# Tuning a minibinder against a bacterial STAS domain-containing protein

The target is a bacterial STAS domain-containing protein: MTGPMPQVTTFAIRGPLARADLPALYERFCDMLHASDADVVLCDVGGIAPDAVAIDALARMQLAAQRNRCQVRLRNASLPLLQLVGFMGLSDVLPDGR

The starting minibinder is: SEKALIKYNKRRMADEIEKLEKSGDPEAKETAKKNKKVFKELAKTRKENPDISFSDYLDVMEALAKKYQ

Modelled complex:
């Protein structure tokens, strides 16, 4: 449920990401979603490389957020990362929140 | 599941390509052409590797995106 003002929380991804990091990252993100009444999560991605590992993480995270009626917005995203997000058709669900 | 994630990606890419084609913007139409080439090659990859993991699928997609820059 959203009030008149959106409830906002933050989530930081500490880079760099390796594929082995993804299960723990996802678990931590889902724990935050379940503990929070947030309508929006500002996800700091400034430390991650614009690669398939990053997209794997973000795709899974935004789907989890969607199931919890929560929007993910990206903060500090590099231009190459935003280009990959757009290429995947994910810009609408992972908007740049600058 | 892995197949559900790939299916989701397919829907998102198809929707984005359609949106770009309908925009009327010449630059968007060029982007749509590039995205269509990747979309078709990813479809071929899935046919040839029906049990492909989402991780491997994304590796292929990243390589194709760089190929068609």
């Amino acid at each position: 449920m959203t009030g008149p003002m959106p409830q906002v929380t933050t989530f930081a991804i500490r880079g760099p990401l390796a594929r082995a990091d993804l299960p723990a990252l996802y678990e931590r993100f889902c724990d935050m979603l379940h503990a929070s009444d947030a309508d929006v999560v500002l996800c700091d991605v400034g430390g991650i490389a614009p690669d398939a590992v990053a997209i794997d993480a973000l795709a899974r995270m935004q789907l989890a957020a969607q199931r919890n009626r929560c929007q993910v917005r990206l903060r500090n995203a590099s231009l190459p990362l935003l280009q990959l997000v757009g290429f995947m058709g994910l810009s609408d669900v992972l908007p740049d929140g600058r | 599941s892995e197949k559900a994630l790939i299916k989701y990606n397919k829907r998102r890419m198809a929707d984005e390509i359609e949106k770009l084609e309908k925009s009327g913007d010449p630059e968007a139409k060029e982007t749509a052409k590039k995205n269509k080439k990747v979309f078709k090659e990813l479809a071929k990859t899935r046919k040839e590797n029906p049990d492909i993991s989402f991780s491997d699928y994304l590796d292929v997609m990243e390589a194709l995106a760089k190929k068609y820059q």

All structures here are computed, and every effect comes from comparing predicted interfaces, not from measurement.

## Helix 1 and the surrounding contacts

Step 1 is Y8V, which is predicted to bind far worse than the template (the best design so far, here the starting sequence). Y8, on the binder's first helix, hydrogen bonds to target Q62 and lies against target Q62, L63 and L90. Valine is much shorter, has no hydroxyl and makes no lasting contact. One turn away, binder R12 also loses its hydrogen bond and salt bridge, and a few new contacts nearby apparently cannot compensate.

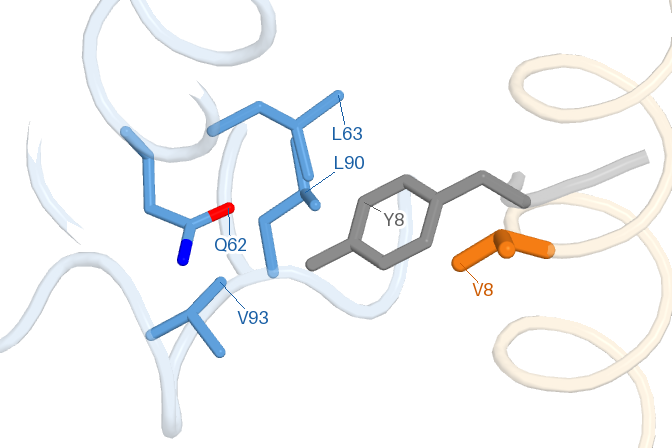
Y8V, with the old side chain in gray, the new one in orange, and target Q62, L63, L90 and V93 in blue. Throughout, dashed lines are the polar contacts of just the one model drawn; the text follows the consensus of the predictions, so the two can differ.

Step 2, N35W+F54D+A65M, probably lowers affinity sharply, per the model. In the template, binder N35 (helix 2) and A65 (helix 3) touch target F87, while binder F54 (helix 3) rests on target D56 and A59. The variant cannot be placed reliably on the target. An aspartate beside target D56 could be repelled, and two larger side chains could crowd target F87, but this step cannot separate those explanations.

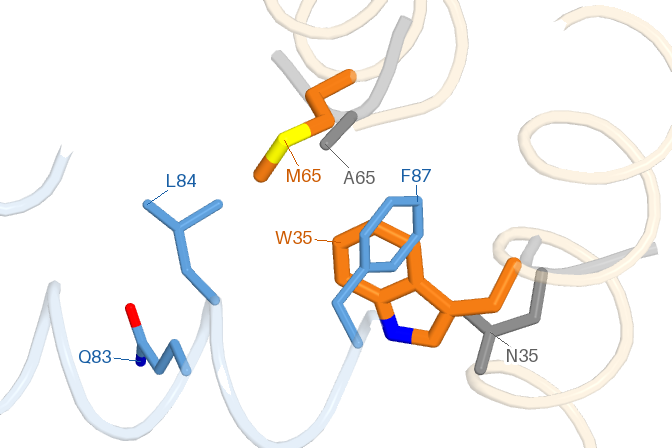
N35W and A65M near target Q83, L84 and F87, with the variant laid onto the template's pose.

Step 3, R12L, is predicted to be highly detrimental to binding. Binder R12 sits against target G89, hydrogen bonds to its backbone and forms a salt bridge with target D92. Leucine can make neither polar interaction and only grazes target G89, L90 and V93. This target loop seems to call for a long, charged hydrogen bond donor.

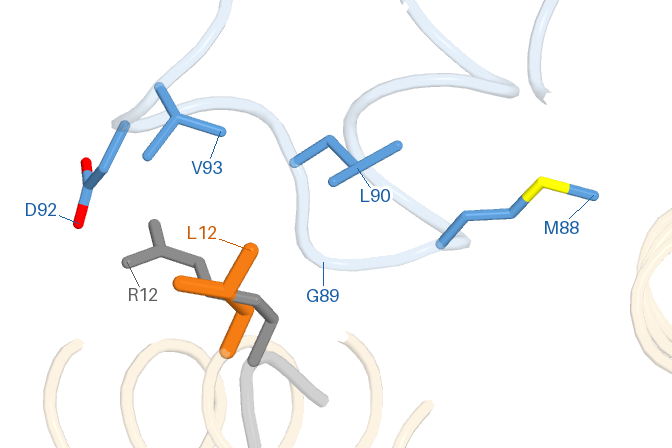
R12L beside target G89, L90, D92 and V93.

The short version for step 4, Y8T: likely worse binding. Threonine has a hydroxyl, but presumably holds it too close to the helix to replace tyrosine's bond to target Q62. Like valine, it finds no stable partner, and binder R12 again loses its polar links to target G89 and D92. The contacts do not clearly explain why the penalty is milder than with valine.

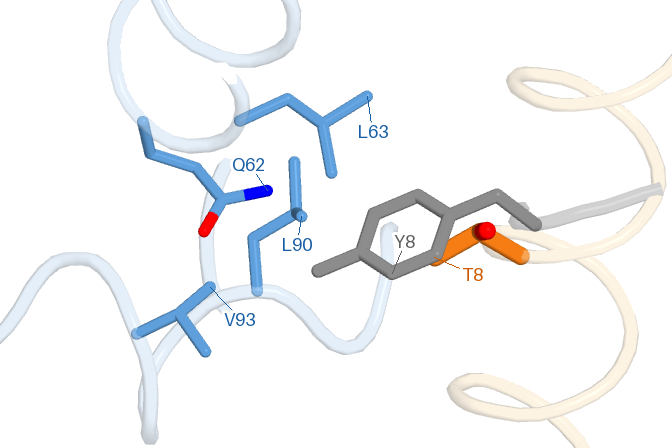
Y8T facing target Q62, L63, L90 and V93.

With R12T in step 5, predicted affinity decreases. Threonine keeps both the packing and the backbone hydrogen bond at target G89, but gives up the salt bridge to target D92. Keeping that hydrogen bond may be why it suffers less than leucine, and the remaining deficit suggests that arginine's charge matters too.

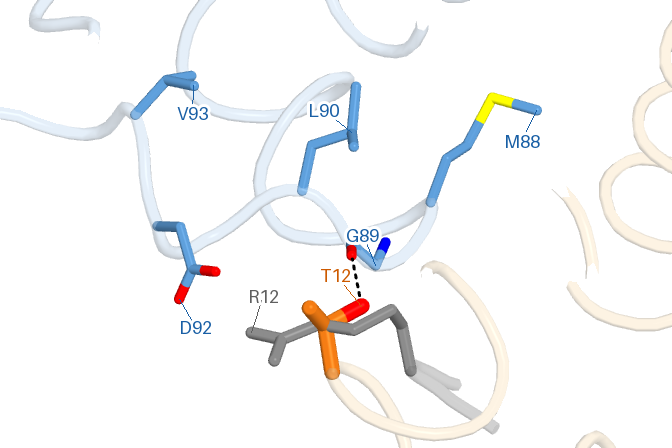
R12T next to target M88, G89 and D92.

The step 6 variant, E2D+M13L+V38I, is expected to bind much less strongly. In the template, binder E2 pairs with target R60, binder M13 touches target M88, and binder V38 on helix 2 touches target F87. No dependable binding geometry emerges for the variant. Each substitution is conservative but changes reach or branching, which can matter in a close fit. None can be blamed individually.

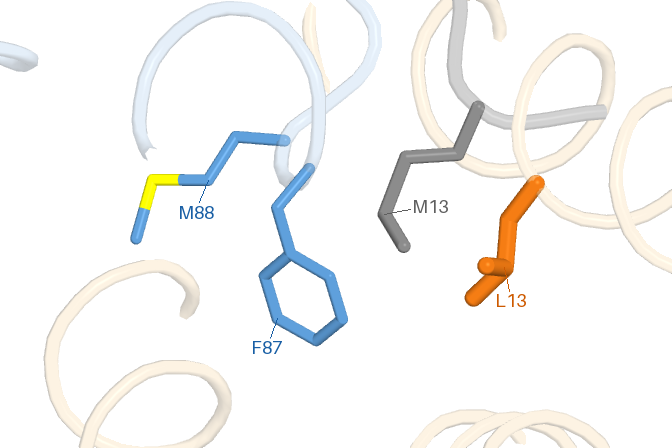
M13L beside target F87 and M88.

## Along the target loop around G89 and D92

Step 7 is K19Y, and versus the template it is modelled as binding far worse. Binder K19, further along helix 1, forms a second salt bridge to target D92. Tyrosine drops that pairing and leans on target R98 instead. Binder Y8 also switches its hydrogen bond from target Q62 to D92, and binder R12 loses its bond to the target G89 backbone, so the disturbance appears to spread along the helix.

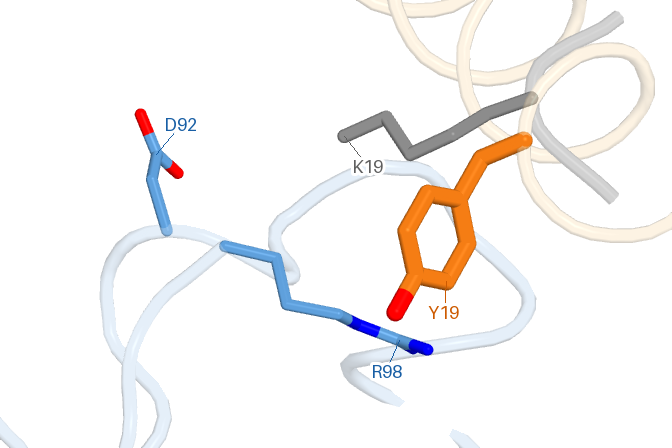
K19Y with target D92 and R98.

In step 8, the model says K19N probably cuts affinity severely. Asparagine is polar but short and neutral, so it cannot replace the salt bridge to target D92, and the variant's placement is uncertain. Together with the tyrosine result, this points to a need for a positive charge on a long side chain.

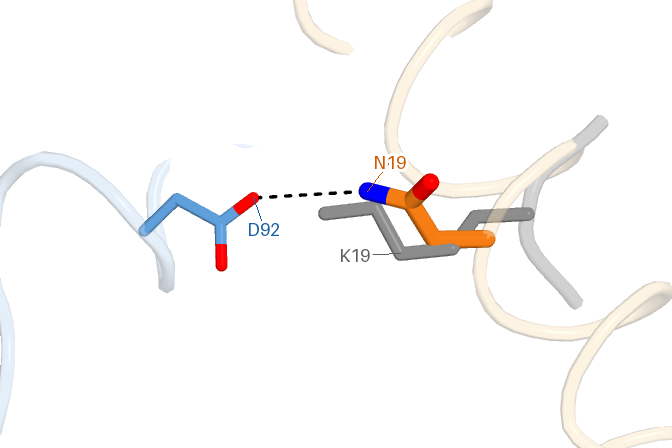
K19N opposite target D92.

Applied to this binder in step 9, E16I is predicted to be very harmful to binding. Binder E16 lies against target G89, between binder R12 and K19 on the same helix face. The variant yields no trustworthy complex, and that modest contact hardly explains so large an effect. Glutamate may help position its two positive neighbors, which isoleucine could not do.

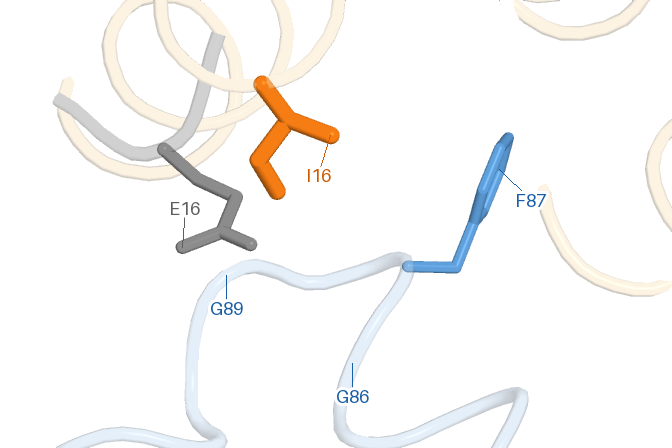
E16I near target G86, F87 and G89.

Step 10, Y8A, in short: much worse predicted binding. Alanine removes the ring that covers target L63 and L90 along with the hydroxyl that reaches target Q62, and the model cannot settle on how the variant docks. Valine, threonine and alanine all fall short, which suggests that this position depends on tyrosine's size and reach.

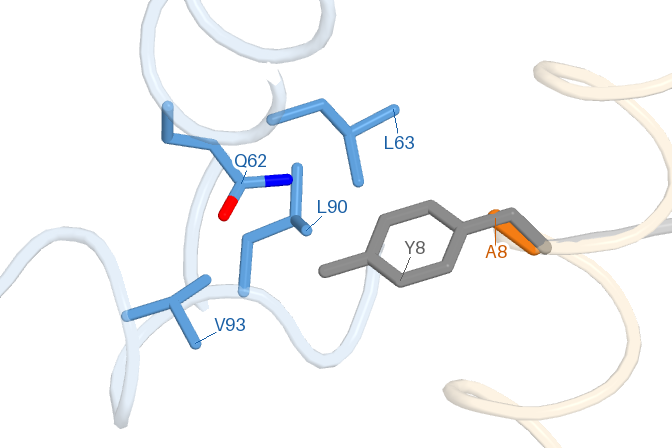
Y8A laid onto the template's pose, with target Q62, L63, L90 and V93.

## Around target F87 and M88

With M61A in step 11, affinity is expected to increase. Binder M61, on helix 3, contacts target F87 and M88, whereas alanine touches only the latter. Binder N9 gains a hydrogen bond to the target M88 backbone, and binder Y8 sheds some packing. That N9 bond also appears in several poorer variants, so it is unlikely to be the whole explanation. Perhaps the smaller side chain lets the binder seat more comfortably. M61A joins the template.

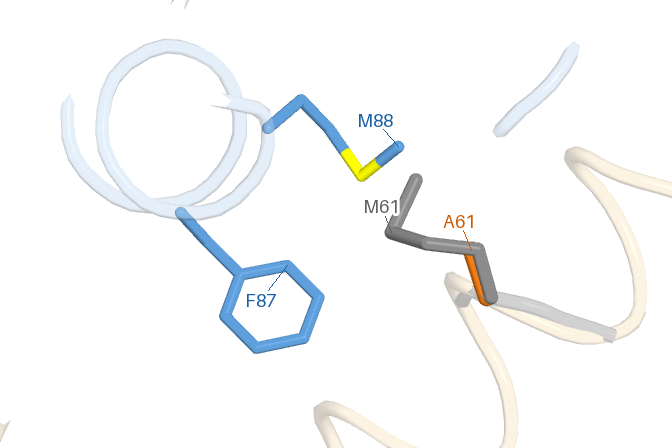
M61A facing target F87 and M88.

The step 12 variant, R12K+F54D+A65P, probably binds far less strongly, going by the prediction. With no credible arrangement to inspect, the reasons are guesses. Lysine keeps the charge but may not span target G89 and D92 as arginine does. F54D again puts an acid by target D56, and proline may distort helix 3 where it meets target F87. Both variants containing F54D fare badly, but it is never tested alone.

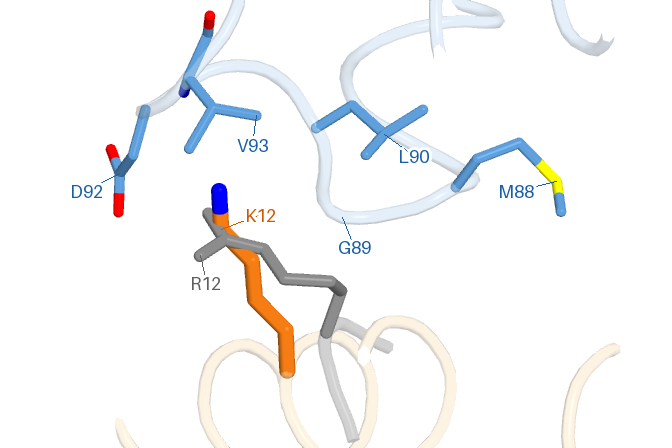
R12K laid onto the template's pose, near target G89, L90 and D92.

Step 13 is A65I, which is computed to bind better than the template. Both side chains contact target F87, and isoleucine plausibly offers the ring more hydrophobic surface. A close approach between two negative residues, binder E16 and target D92, also disappears in this structure. A65I is carried forward alongside M61A.

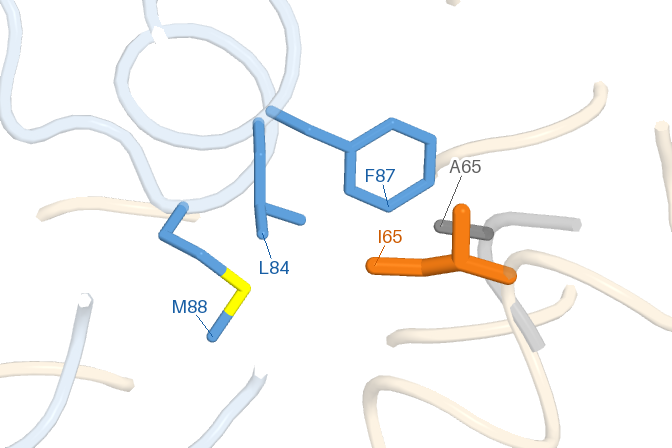
A65I with target L84, F87 and M88.

Per the model, N9S in step 14 probably lowers affinity a great deal. Serine retains the hydrogen bond from helix 1 to the target M88 backbone, but its neighbors rearrange. Binder Y8 leaves target Q62 and L63 for D92 and V93, and binder L5 moves from target R60 to L63. One reading is that making the same bond with a shorter side chain pulls the helix out of position.

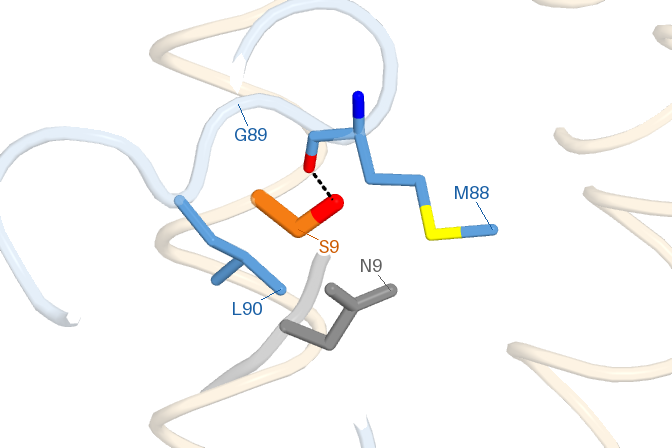
N9S beside target M88, G89 and L90.

## Helices 2 and 3, facing target G86 and A52

Step 15, N35R+E48K+L58A, is predicted to benefit binding. Binder R35 keeps asparagine's contact with target F87 and adds packing and a backbone hydrogen bond at target G86. Shrinking binder L58 to alanine shifts its contacts from target I55 and D56 to A52 and I55. Binder position 48 has no consistent target partner with either charge. Elsewhere, binder Y8 trades its hydrogen bond to target Q62 for one to Q66. The added reach at 35 and reduced bulk at 58 are both plausible contributors, but neither is isolated here. All three substitutions enter the template.

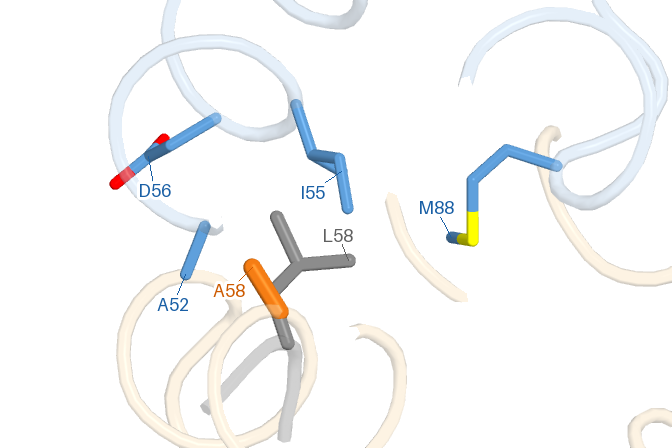
L58A among target A52, I55, D56 and M88.

With V38I+A58V+D59E in step 16, modelled affinity falls steeply. Binder I38 still touches target F87, binder V58 adds target M88 to its partners, and binder E59 keeps the salt bridge to target R19 while reaching target A52. These local contacts do not explain the drop. All three side chains grow, and binder L5, Y8 and E16 each lose some packing, so the extra bulk may shift helix 1 on the target.

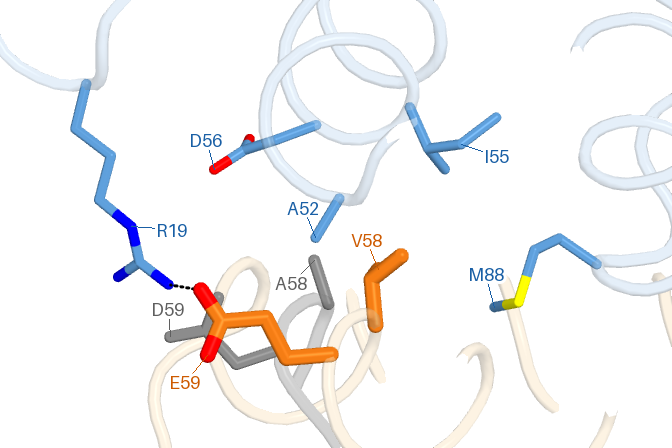
A58V and D59E with target R19, A52, I55, D56 and M88.

The step 17 variant, R35H, is predicted to bind about as strongly as the template, which keeps R35. Histidine stays against target F87 but loses both interactions with target G86, while new hydrogen bonds link binder Y8 to target Q62 and binder Q69 to target Q83. Either these compensate, or arginine's backbone bond contributes little.

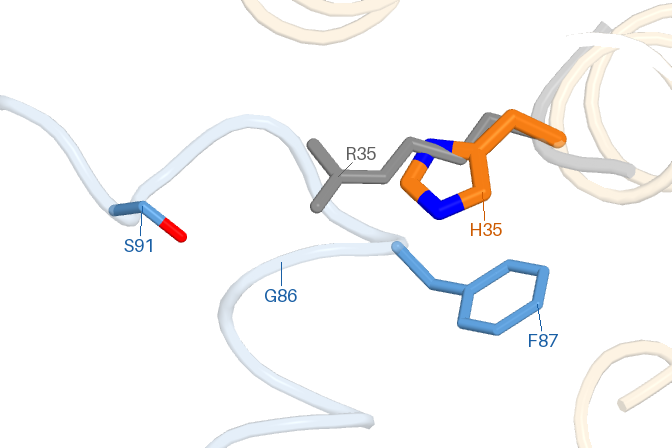
R35H near target G86, F87 and S91.

## The whole interface

The best design carries N35R+E48K+L58A+M61A+A65I and is predicted to bind far better than the start, with a confidently modelled interface.

Its sequence is: SEKALIKYNKRRMADEIEKLEKSGDPEAKETAKKRKKVFKELAKTRKKNPDISFSDYADVAEALIKKYQ

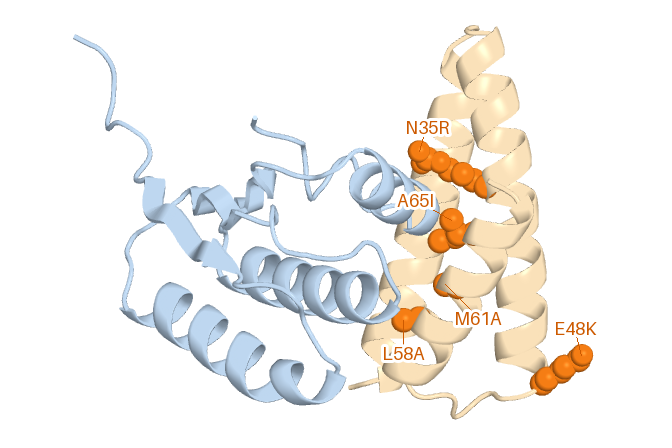
The final complex, with the target in pale blue, the binder in pale orange and the side chains that differ from the start as orange spheres.

On binder helix 1, the predictions favor keeping the original side chains. That means tyrosine at 8 to reach target L63 and a nearby glutamine, asparagine at 9 for the target M88 backbone, and long positive residues at 12 and 19 for target D92. Glutamate is preferred over isoleucine at 16, even though it again lies close to target D92 in the final complex.

On helices 2 and 3, they favor alanine at 61 against target M88 and a larger hydrophobic residue at 65, where isoleucine ends up touching target L84, F87 and M88. Position 35 accepts arginine or histidine beside target F87. The best design also has a small residue at 58, phenylalanine at 54, and acids at 2 and 59 paired with target R60 and R19, although those positions are only varied in combination.

The predictions argue against shortening binder Y8 or N9, removing the charge at 12, 16 or 19, and enlarging 38, 58 and 59 together. More tentatively, they also disfavor an acid at 54 or a proline at 65.